Designing a minibinder for a Xanthomonadales SRPBCC protein

The target is an SRPBCC domain-containing protein from Xanthomonadales, possibly shown here as just one domain. Its binding site combines loops and helices, and the binder is an 82-residue miniprotein that meets it with two helices. All structures and binding effects described here come from computer prediction, not from experiment.

Target sequence: MIARRWAAMLLAGGLAVSAQAAVKDQAANGFTVENSQWVPVTPEAAWKGLAEIGQWWPKDHTWWGDASRLSLEPRAGGCFCEIDGLRQARHMTVVFAEAGKLLRLTGGLGPLQGMGLSGAMEWRLAEENGGTRITQWYRAGGYTPDDLRTLAPVVDRVQAQQLGGLAEYLRKGG

Starting binder sequence: MTIEDLAMLLRILHDVIESLIAEIIEAAEDDDDDDDGEEELREMLEELIEEIRVYIKWMRRFIRQVLNDDDDGDDDGFLDLE

Co-folded model of the target and the binder:
């Protein structure tokens, strides 16, 4: 896992070479987390692999324990869905897609939905050093009687695990 | 939140704690015994304590919800069983 508590600034005339700090901001009613990974594939290949979400998403981050039940339609209105027979969940909805560059979704991931929370998540792809920098960014919030600051580090580590799974998938043959 | 929502959250928290423990062990084996390495390890240990406190908070909520469901779900079958 890349060291993650410090961000290096973009160097003058160069590409950003940074391990990104994870919790960007937080409050009682919301937070923003961000994680990045570099992979030695083109943005087009990274985009294709991203869309094959059932091949890399952690099975423990699913309602029913089988990542092959997940699908992601990378187009406006598309579903990030889990379907297991008669049980189904919409994890998020795609609201913006520019292939090889940006996928933006809305919704609350996992148990955040049952807390009444929602937000926006992005996967950002940028060519860097002959490969692709993939950034996963998530901002969630809403009314809740619980102080969300204690969950922000958890969500950050969870999303680092998700992005790590994608990076591993792409390095193997994505 | 349902019992299933809480159970999923607890499973996720457990995975986070396990991952942090693994990172701490790796850091303790790889770091020099200088001041910077020792402070980094201390910060990781403090983070672990905080994540455990978060886990306990949500476990207590889960337990309360399970016990409330048992209490509410008891249709007083004890009276019928005698």
């Amino acid at each position: 896992m890349i060291a993650r508590r410090w961000a290096a600034m973009l160097l003058a005339g160069g590409l950003a070479v940074s391990a990104q700090a994870a919790v960007k901001d937080q409050a009682a009613n919301g937070f923003t987390v961000e994680n990045s990974q570099w992979v030695p594939v083109t943005p087009e290949a990274a985009w294709k692999g991203l869309a094959e979400i059932g091949q890399w998403w952690p099975k423990d981050h699913t309602w029913w324990g089988d990542a092959s039940r997940l699908s992601l339609e990378p187009r406006a209105g598309g579903c990030f869905c889990e379907i297991d027979g008669l049980r189904q969940a919409r994890h998020m909805t795609v609201v913006f897609a520019e292939a090889g560059k940006l996928l933006r979704l809305t919704g609350g991931l996992g148990p955040l939905q049952g807390m009444g929370l929602s937000g926006a998540m992005e996967w950002r792809l940028a060519e860097e050093n002959g490969g692709t920098r993939i950034t996963q960014w998530y901002r969630a919030g809403g009314y809740t009687p619980d102080d969300l600051r204690t969950l922000a580090p958890v969500v950050d580590r969870v999303q680092a695990q998700q992005l790590g799974g994608l990076a591993e998938y792409l390095r193997k043959g994505g | 939140m349902t019992i299933e929502d809480l159970a999923m959250l607890l499973r996720i928290l457990h995975d986070v704690i396990e991952s942090l423990i693994a990172e701490i062990i790796e850091a303790a084996e790889d770091d020099d015994d200088d001041d910077d390495g020792e402070e980094e390890l201390r910060e990781m240990l403090e983070e672990l304590i905080e994540e455990i406190r978060v886990y306990i908070k949500w476990m207590r909520r889960f337990i309360r919800q399970v016990l409330n469901d048992d209490d509410d779900g008891d249709d007083d079958g004890f009276l019928d069983l005698e």

Initially, the binder's first helix runs from the target's H61–W63 loop and P111 to its V154 and R157. The second helix reaches target M115, D146, L151 and R157. Each design is compared with the reference, the best so far, beginning with this starting binder. All changes are to the binder.

1. L9N/E43G is predicted to weaken binding. Asparagine still touches target P111, but a polar amide is probably a poorer partner for that ring than leucine. Glycine gives up only a glancing contact with target R5, though it may loosen the second helix. The backbone hydrogen bond from binder M1 to target G114 also disappears.

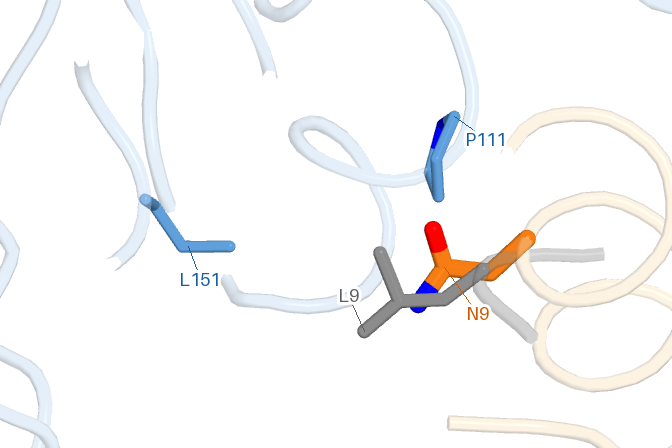
L9N beside target P111 and L151, with the old side chain gray, the new one orange and target residues blue. Dashes in these pictures mark polar contacts in a single prediction; the description keeps to bonds found in a majority of the models.

2. With D5E/E47F, predicted binding weakens. Binder E5 settles against target W63, while F47 trades a salt bridge with target R157 for contact with target P153. Losing that charge pair is a plausible cost, and the bond from binder M1 to target G114 goes too.

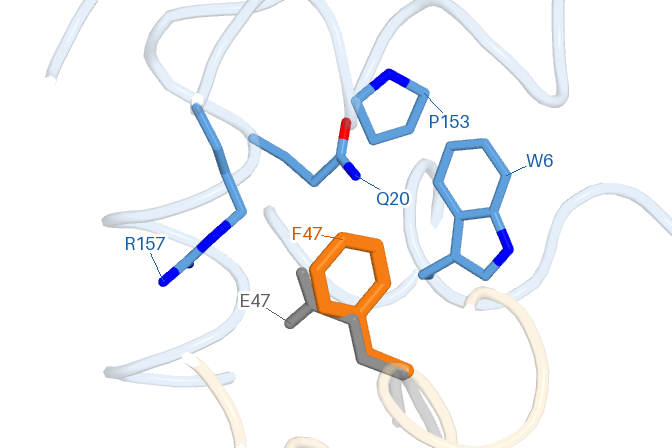
E47F near target P153 and R157, with the old binder laid onto the new pose.

3. L9Y/I12F/W58F is also predicted to weaken binding. Both larger side chains extend their reach beyond target P111, binder Y9 to target M115 and L151, and binder F12 to target H61 and V158. But F58 only grazes the surface where tryptophan lay against target M115 and L151, which may outweigh the additions.

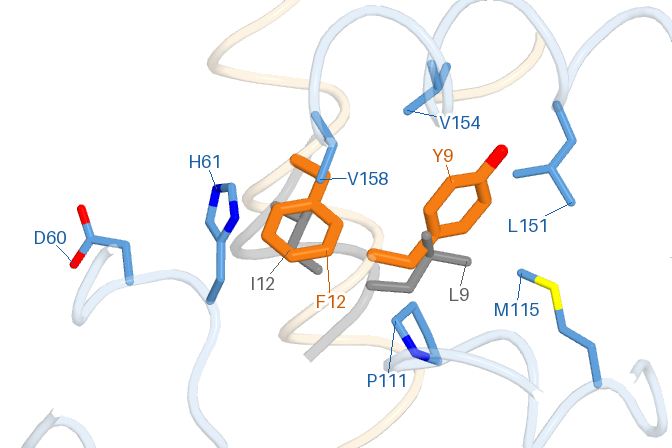
I12F and L9Y among target H61, P111, M115, L151 and V158.

4. D5Q/E40N weakens predicted binding. Glutamine rests on target W63, which aspartate only brushed, and position 40 stays clear of the target. Binder M1 again loses its bond to target G114; otherwise the contacts offer little explanation.

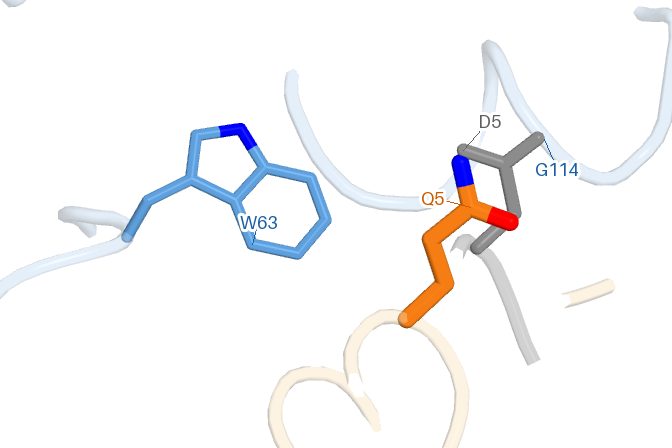
D5Q with target W63 and G114.

5. D15Y/L20F/E43Y is predicted to weaken binding sharply. Binder Y15 removes a negative charge near target D60 and spreads over target P58, D60, H61 and Q161. Binder F20 stays on target R157, and binder Y43 finds target M9. However, binder I12 leaves target P111 and binder L13 leaves target V154, suggesting that the added bulk unseats the first helix.

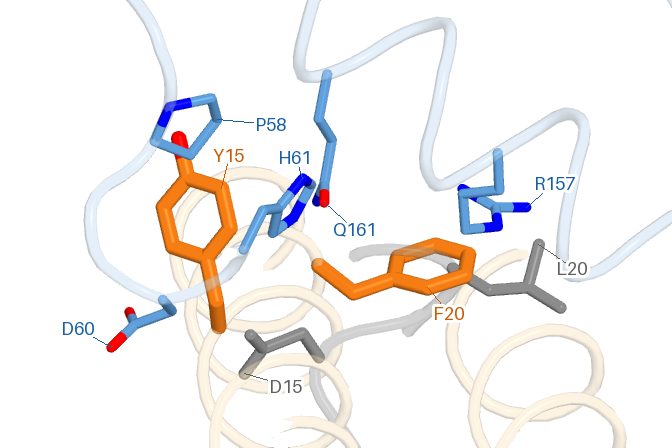
D15Y and L20F with target P58, D60, H61, R157 and Q161.

6. For M1Q/E43Y/V54A, the prediction is weaker binding. Glutamine loses the methionine's hold on target G114 and M115, Y43 finds no lasting partner, and A54 touches target T150. The binder repositions, breaking the salt bridge from its E47 to target R157, so the cost may be spread across the interface.

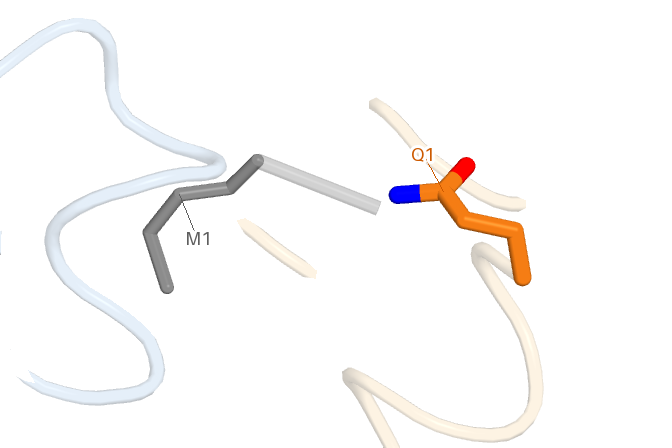
M1Q, with the old binder laid onto the new pose and no target residue close enough to draw.

7. S19P/E23S greatly weakens predicted binding. Serine cannot keep the salt bridge from binder E23 to target R157, and proline, lacking a backbone NH, probably disturbs the first helix. The binder moves, and its L13 comes off target V154. Either change could be responsible.

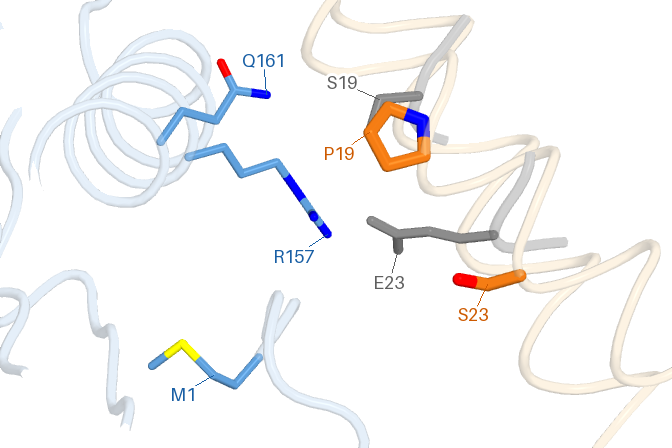
E23S and S19P near target R157 and Q161.

8. D15S/E40N is predicted to strengthen binding and becomes the reference. Aspartate at 15 sat close to the like charge of target D60, whereas serine lies against it without that repulsion or the bulk of tyrosine. Binder N40 makes no stable contact and also appeared in the unfavorable design 4, so D15S is the likelier source of the gain.

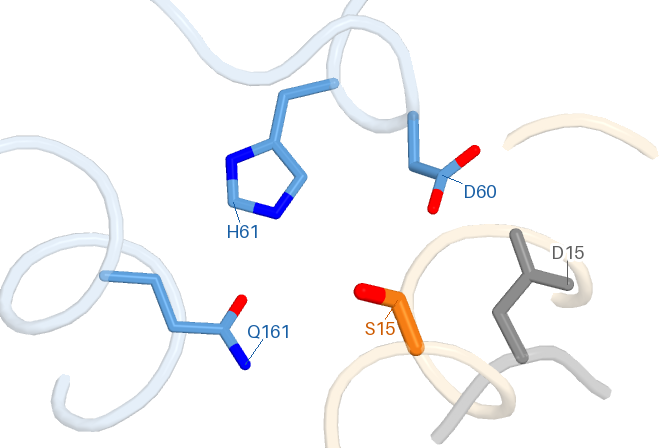
D15S with target D60, H61 and Q161.

9. Against this new reference, M1S/E50Y is predicted to weaken binding. Binder Y50 gains a hydrogen bond to the target's T150 backbone and rests on its P153, but serine abandons target G114 and M115. As with glutamine earlier, a polar residue seems unable to replace the methionine.

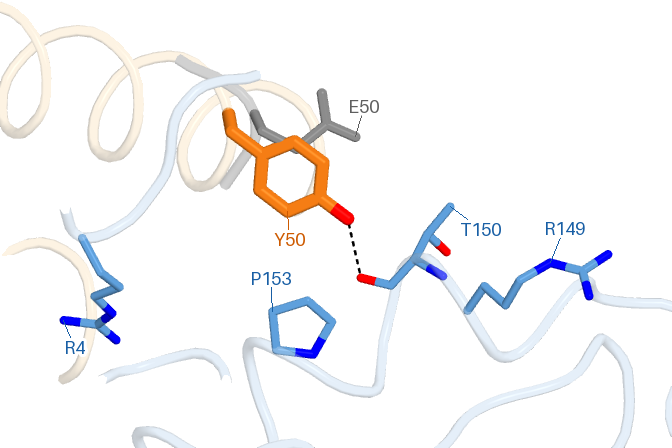
E50Y near target T150 and P153.

10. M8N/W58E brings a large predicted weakening of binding. Binder M8 spanned target T62, W63, G110 and P111, and asparagine keeps only W63. Glutamate loses the tryptophan's contacts with target M115, D146 and L151, and may be repelled by that aspartate. Two apparent hydrophobic anchors go at once, so their costs cannot be separated.

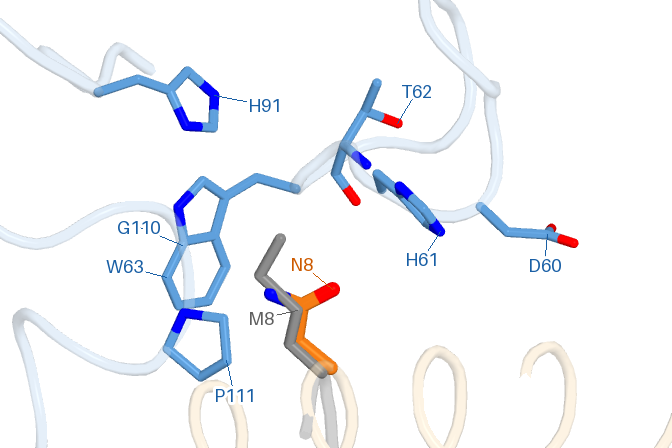
M8N with target T62, W63, G110 and P111.

11. I12L/L13I/N40R strengthens predicted binding and is carried forward as the reference. Binder L12 keeps target P111 and adds target H61 and V158, while I13 retains target V154 and R40 stays away from the interface. The binder resettles so that its S15 hydrogen-bonds to target Q161. A better fit of leucine is a reasonable explanation, though no design isolates it.

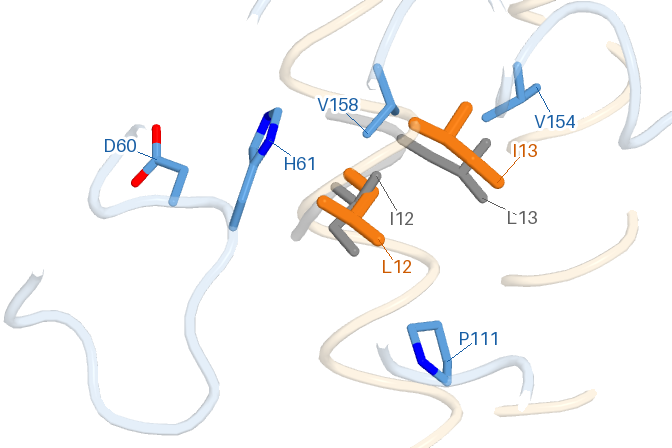
I12L and L13I with target H61, P111, V154 and V158.

12. E4Q/L67I leaves predicted binding about the same, and the reference stays. The binder shifts, but position 4 only skims target W63 with either side chain, and position 67 remains out of contact.

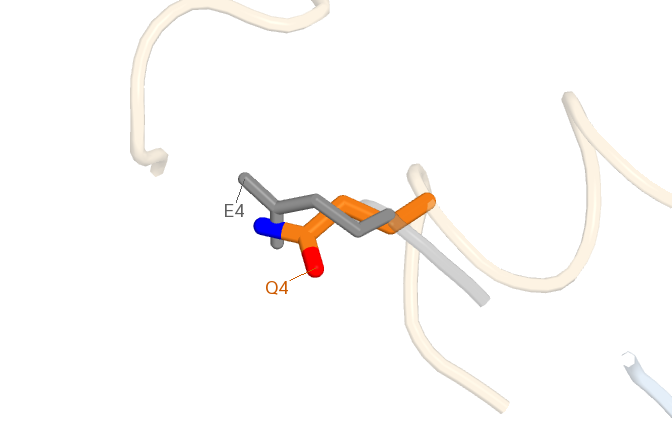
E4Q, with no target residue close enough to draw.

13. L12F/L20F/E47D is predicted to weaken binding severely. Binder F12 adds target L109 and G110, and F20 adds target W6, yet binder I13 loses target V154 as the complex rearranges. The shorter D47 pairs with target R5 instead of R157. As in design 5, crowding may displace the first helix, here compounded by the redirected salt bridge.

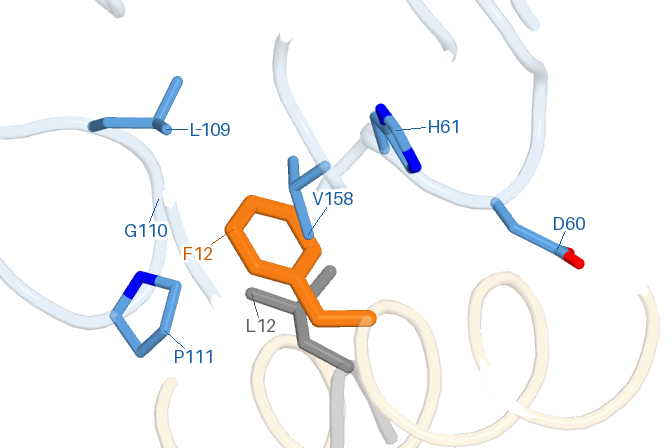
L12F among target H61, L109, G110, P111 and V158.

14. Predicted binding weakens with E51W/K57Y. Tryptophan turns a marginal position into a broad contact with target W6, P153, V154 and R157, while Y57 loses the lysine's slight touch on target D146 and T150. Binder L20 and E23 part from target R157, and binder W58 from target M115, so the new ring seems to displace more useful interactions.

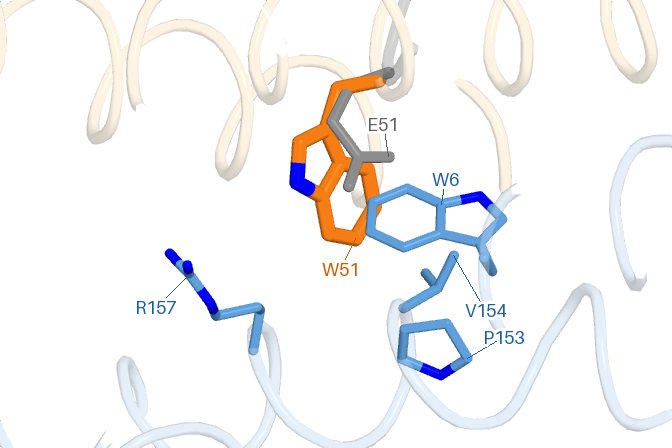
E51W with target W6, P153, V154 and R157, the old binder laid onto the new pose.

15. L20A/E50Q/R61T is predicted to weaken binding. Alanine hardly reaches target R157, Q50 loses a faint contact with target T150, and threonine cannot maintain the salt bridge from binder R61 to target D146. That bridge is a likely cost, although binder L9 and I13 also slip off target P111 and V154, respectively.

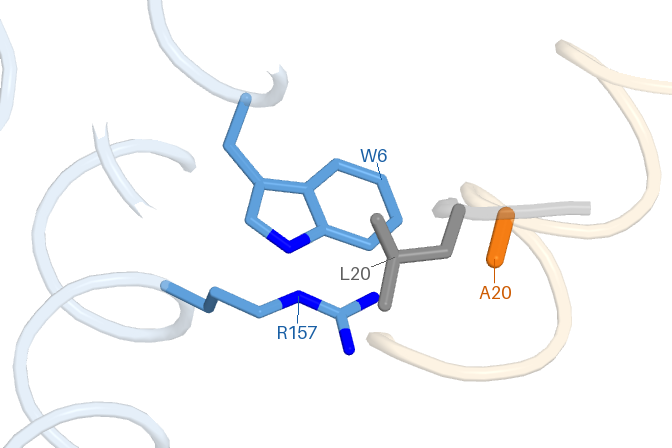
L20A near target W6 and R157.

16. R11K/E50K makes little predicted difference to binding and is not kept. Lysine preserves the arginine's hydrogen bond to the target's T62 backbone and also lies against its D60. Position 50 had little contact to lose.

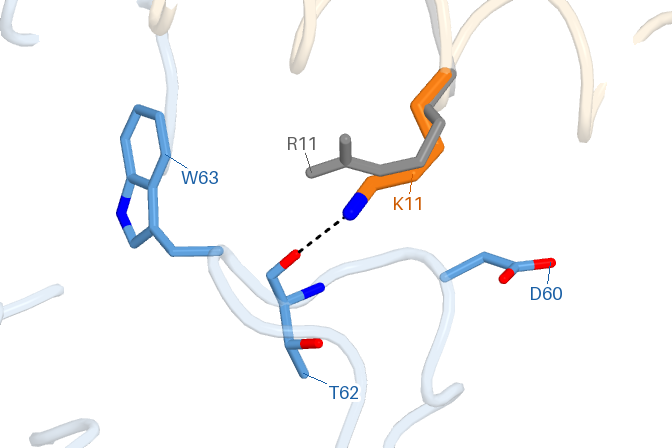
R11K with target D60, T62 and W63.

17. With R11V/V16A/L20A, predicted binding is essentially unchanged, so the reference stands. Valine gives up the bond to target T62 and touches target D60, while both alanines still meet target R157. Binder S15 now hydrogen-bonds to target H61, and binder S19 contacts target R157 and Q161, perhaps compensating. This tolerance of L20A points toward R61T in design 15.

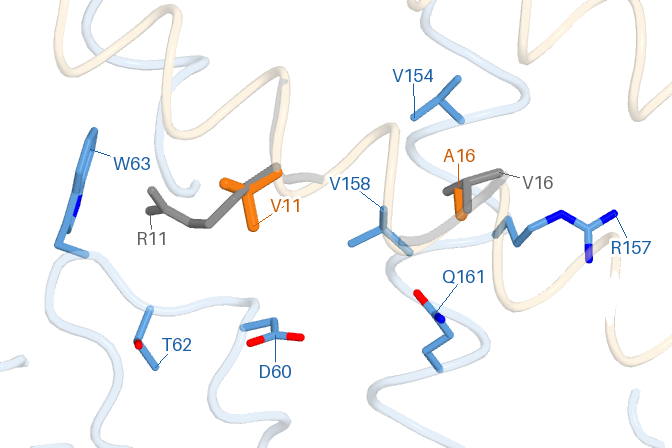
V16A and R11V with target D60, T62, R157 and Q161.

18. D5S/W58V is predicted to weaken binding. Serine moves against target P111, but valine loses the tryptophan's contacts with target M115, D146 and L151. The binder's tail residues F78 and L79 reach target D146, apparently without making up for it.

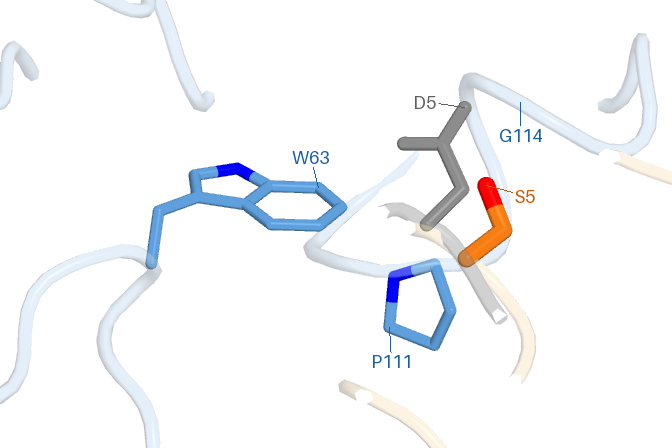
D5S with target W63, P111 and G114.

The best design overall is design 11, which differs from the start by I12L/L13I/D15S/E40R. It is predicted to bind much more strongly than the starting binder, with a confidently modelled interface.

Final binder sequence: MTIEDLAMLLRLIHSVIESLIAEIIEAAEDDDDDDDGEERLREMLEELIEEIRVYIKWMRRFIRQVLNDDDDGDDDGFLDLE

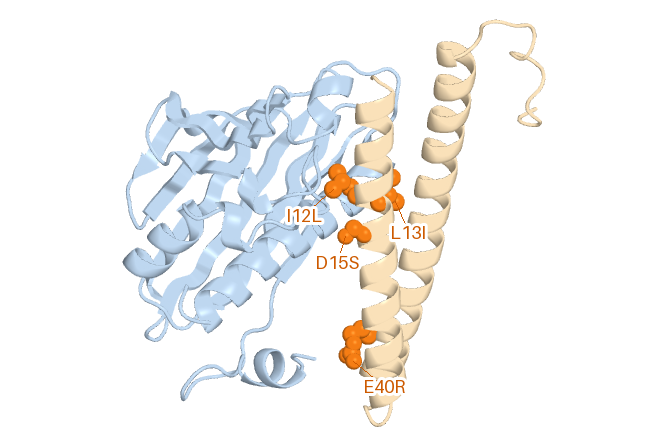
The final complex, with the target pale blue, the binder pale orange and side chains that differ from the start as orange spheres.

For this target, the predictions favor a hydrophobic face on the first helix: binder M8 against the target's H61–W63 loop, L9 and L12 around target P111, and I13 on target V154. They also favor binder M1 beside target G114 and M115, and W58 against target M115 and L151. Every design replacing either has weaker predicted binding, though always with other changes alongside.

Around that core, the predictions favor complementary charge, with binder E23 and E47 facing target R157 and binder R61 facing target D146. Position 15 appears to need a small, neutral, polar side chain that suits target D60 and can hydrogen-bond to target Q161. Binder positions 4, 11, 16 and 67 look more forgiving, and 20 can accept alanine.

The predictions argue against an acid beside target D60, proline within the first helix, polar replacements for the hydrophobic anchors, and aromatic rings at binder positions 12, 15, 20 or 51. Those rings often touch more of the target while established contacts elsewhere come apart.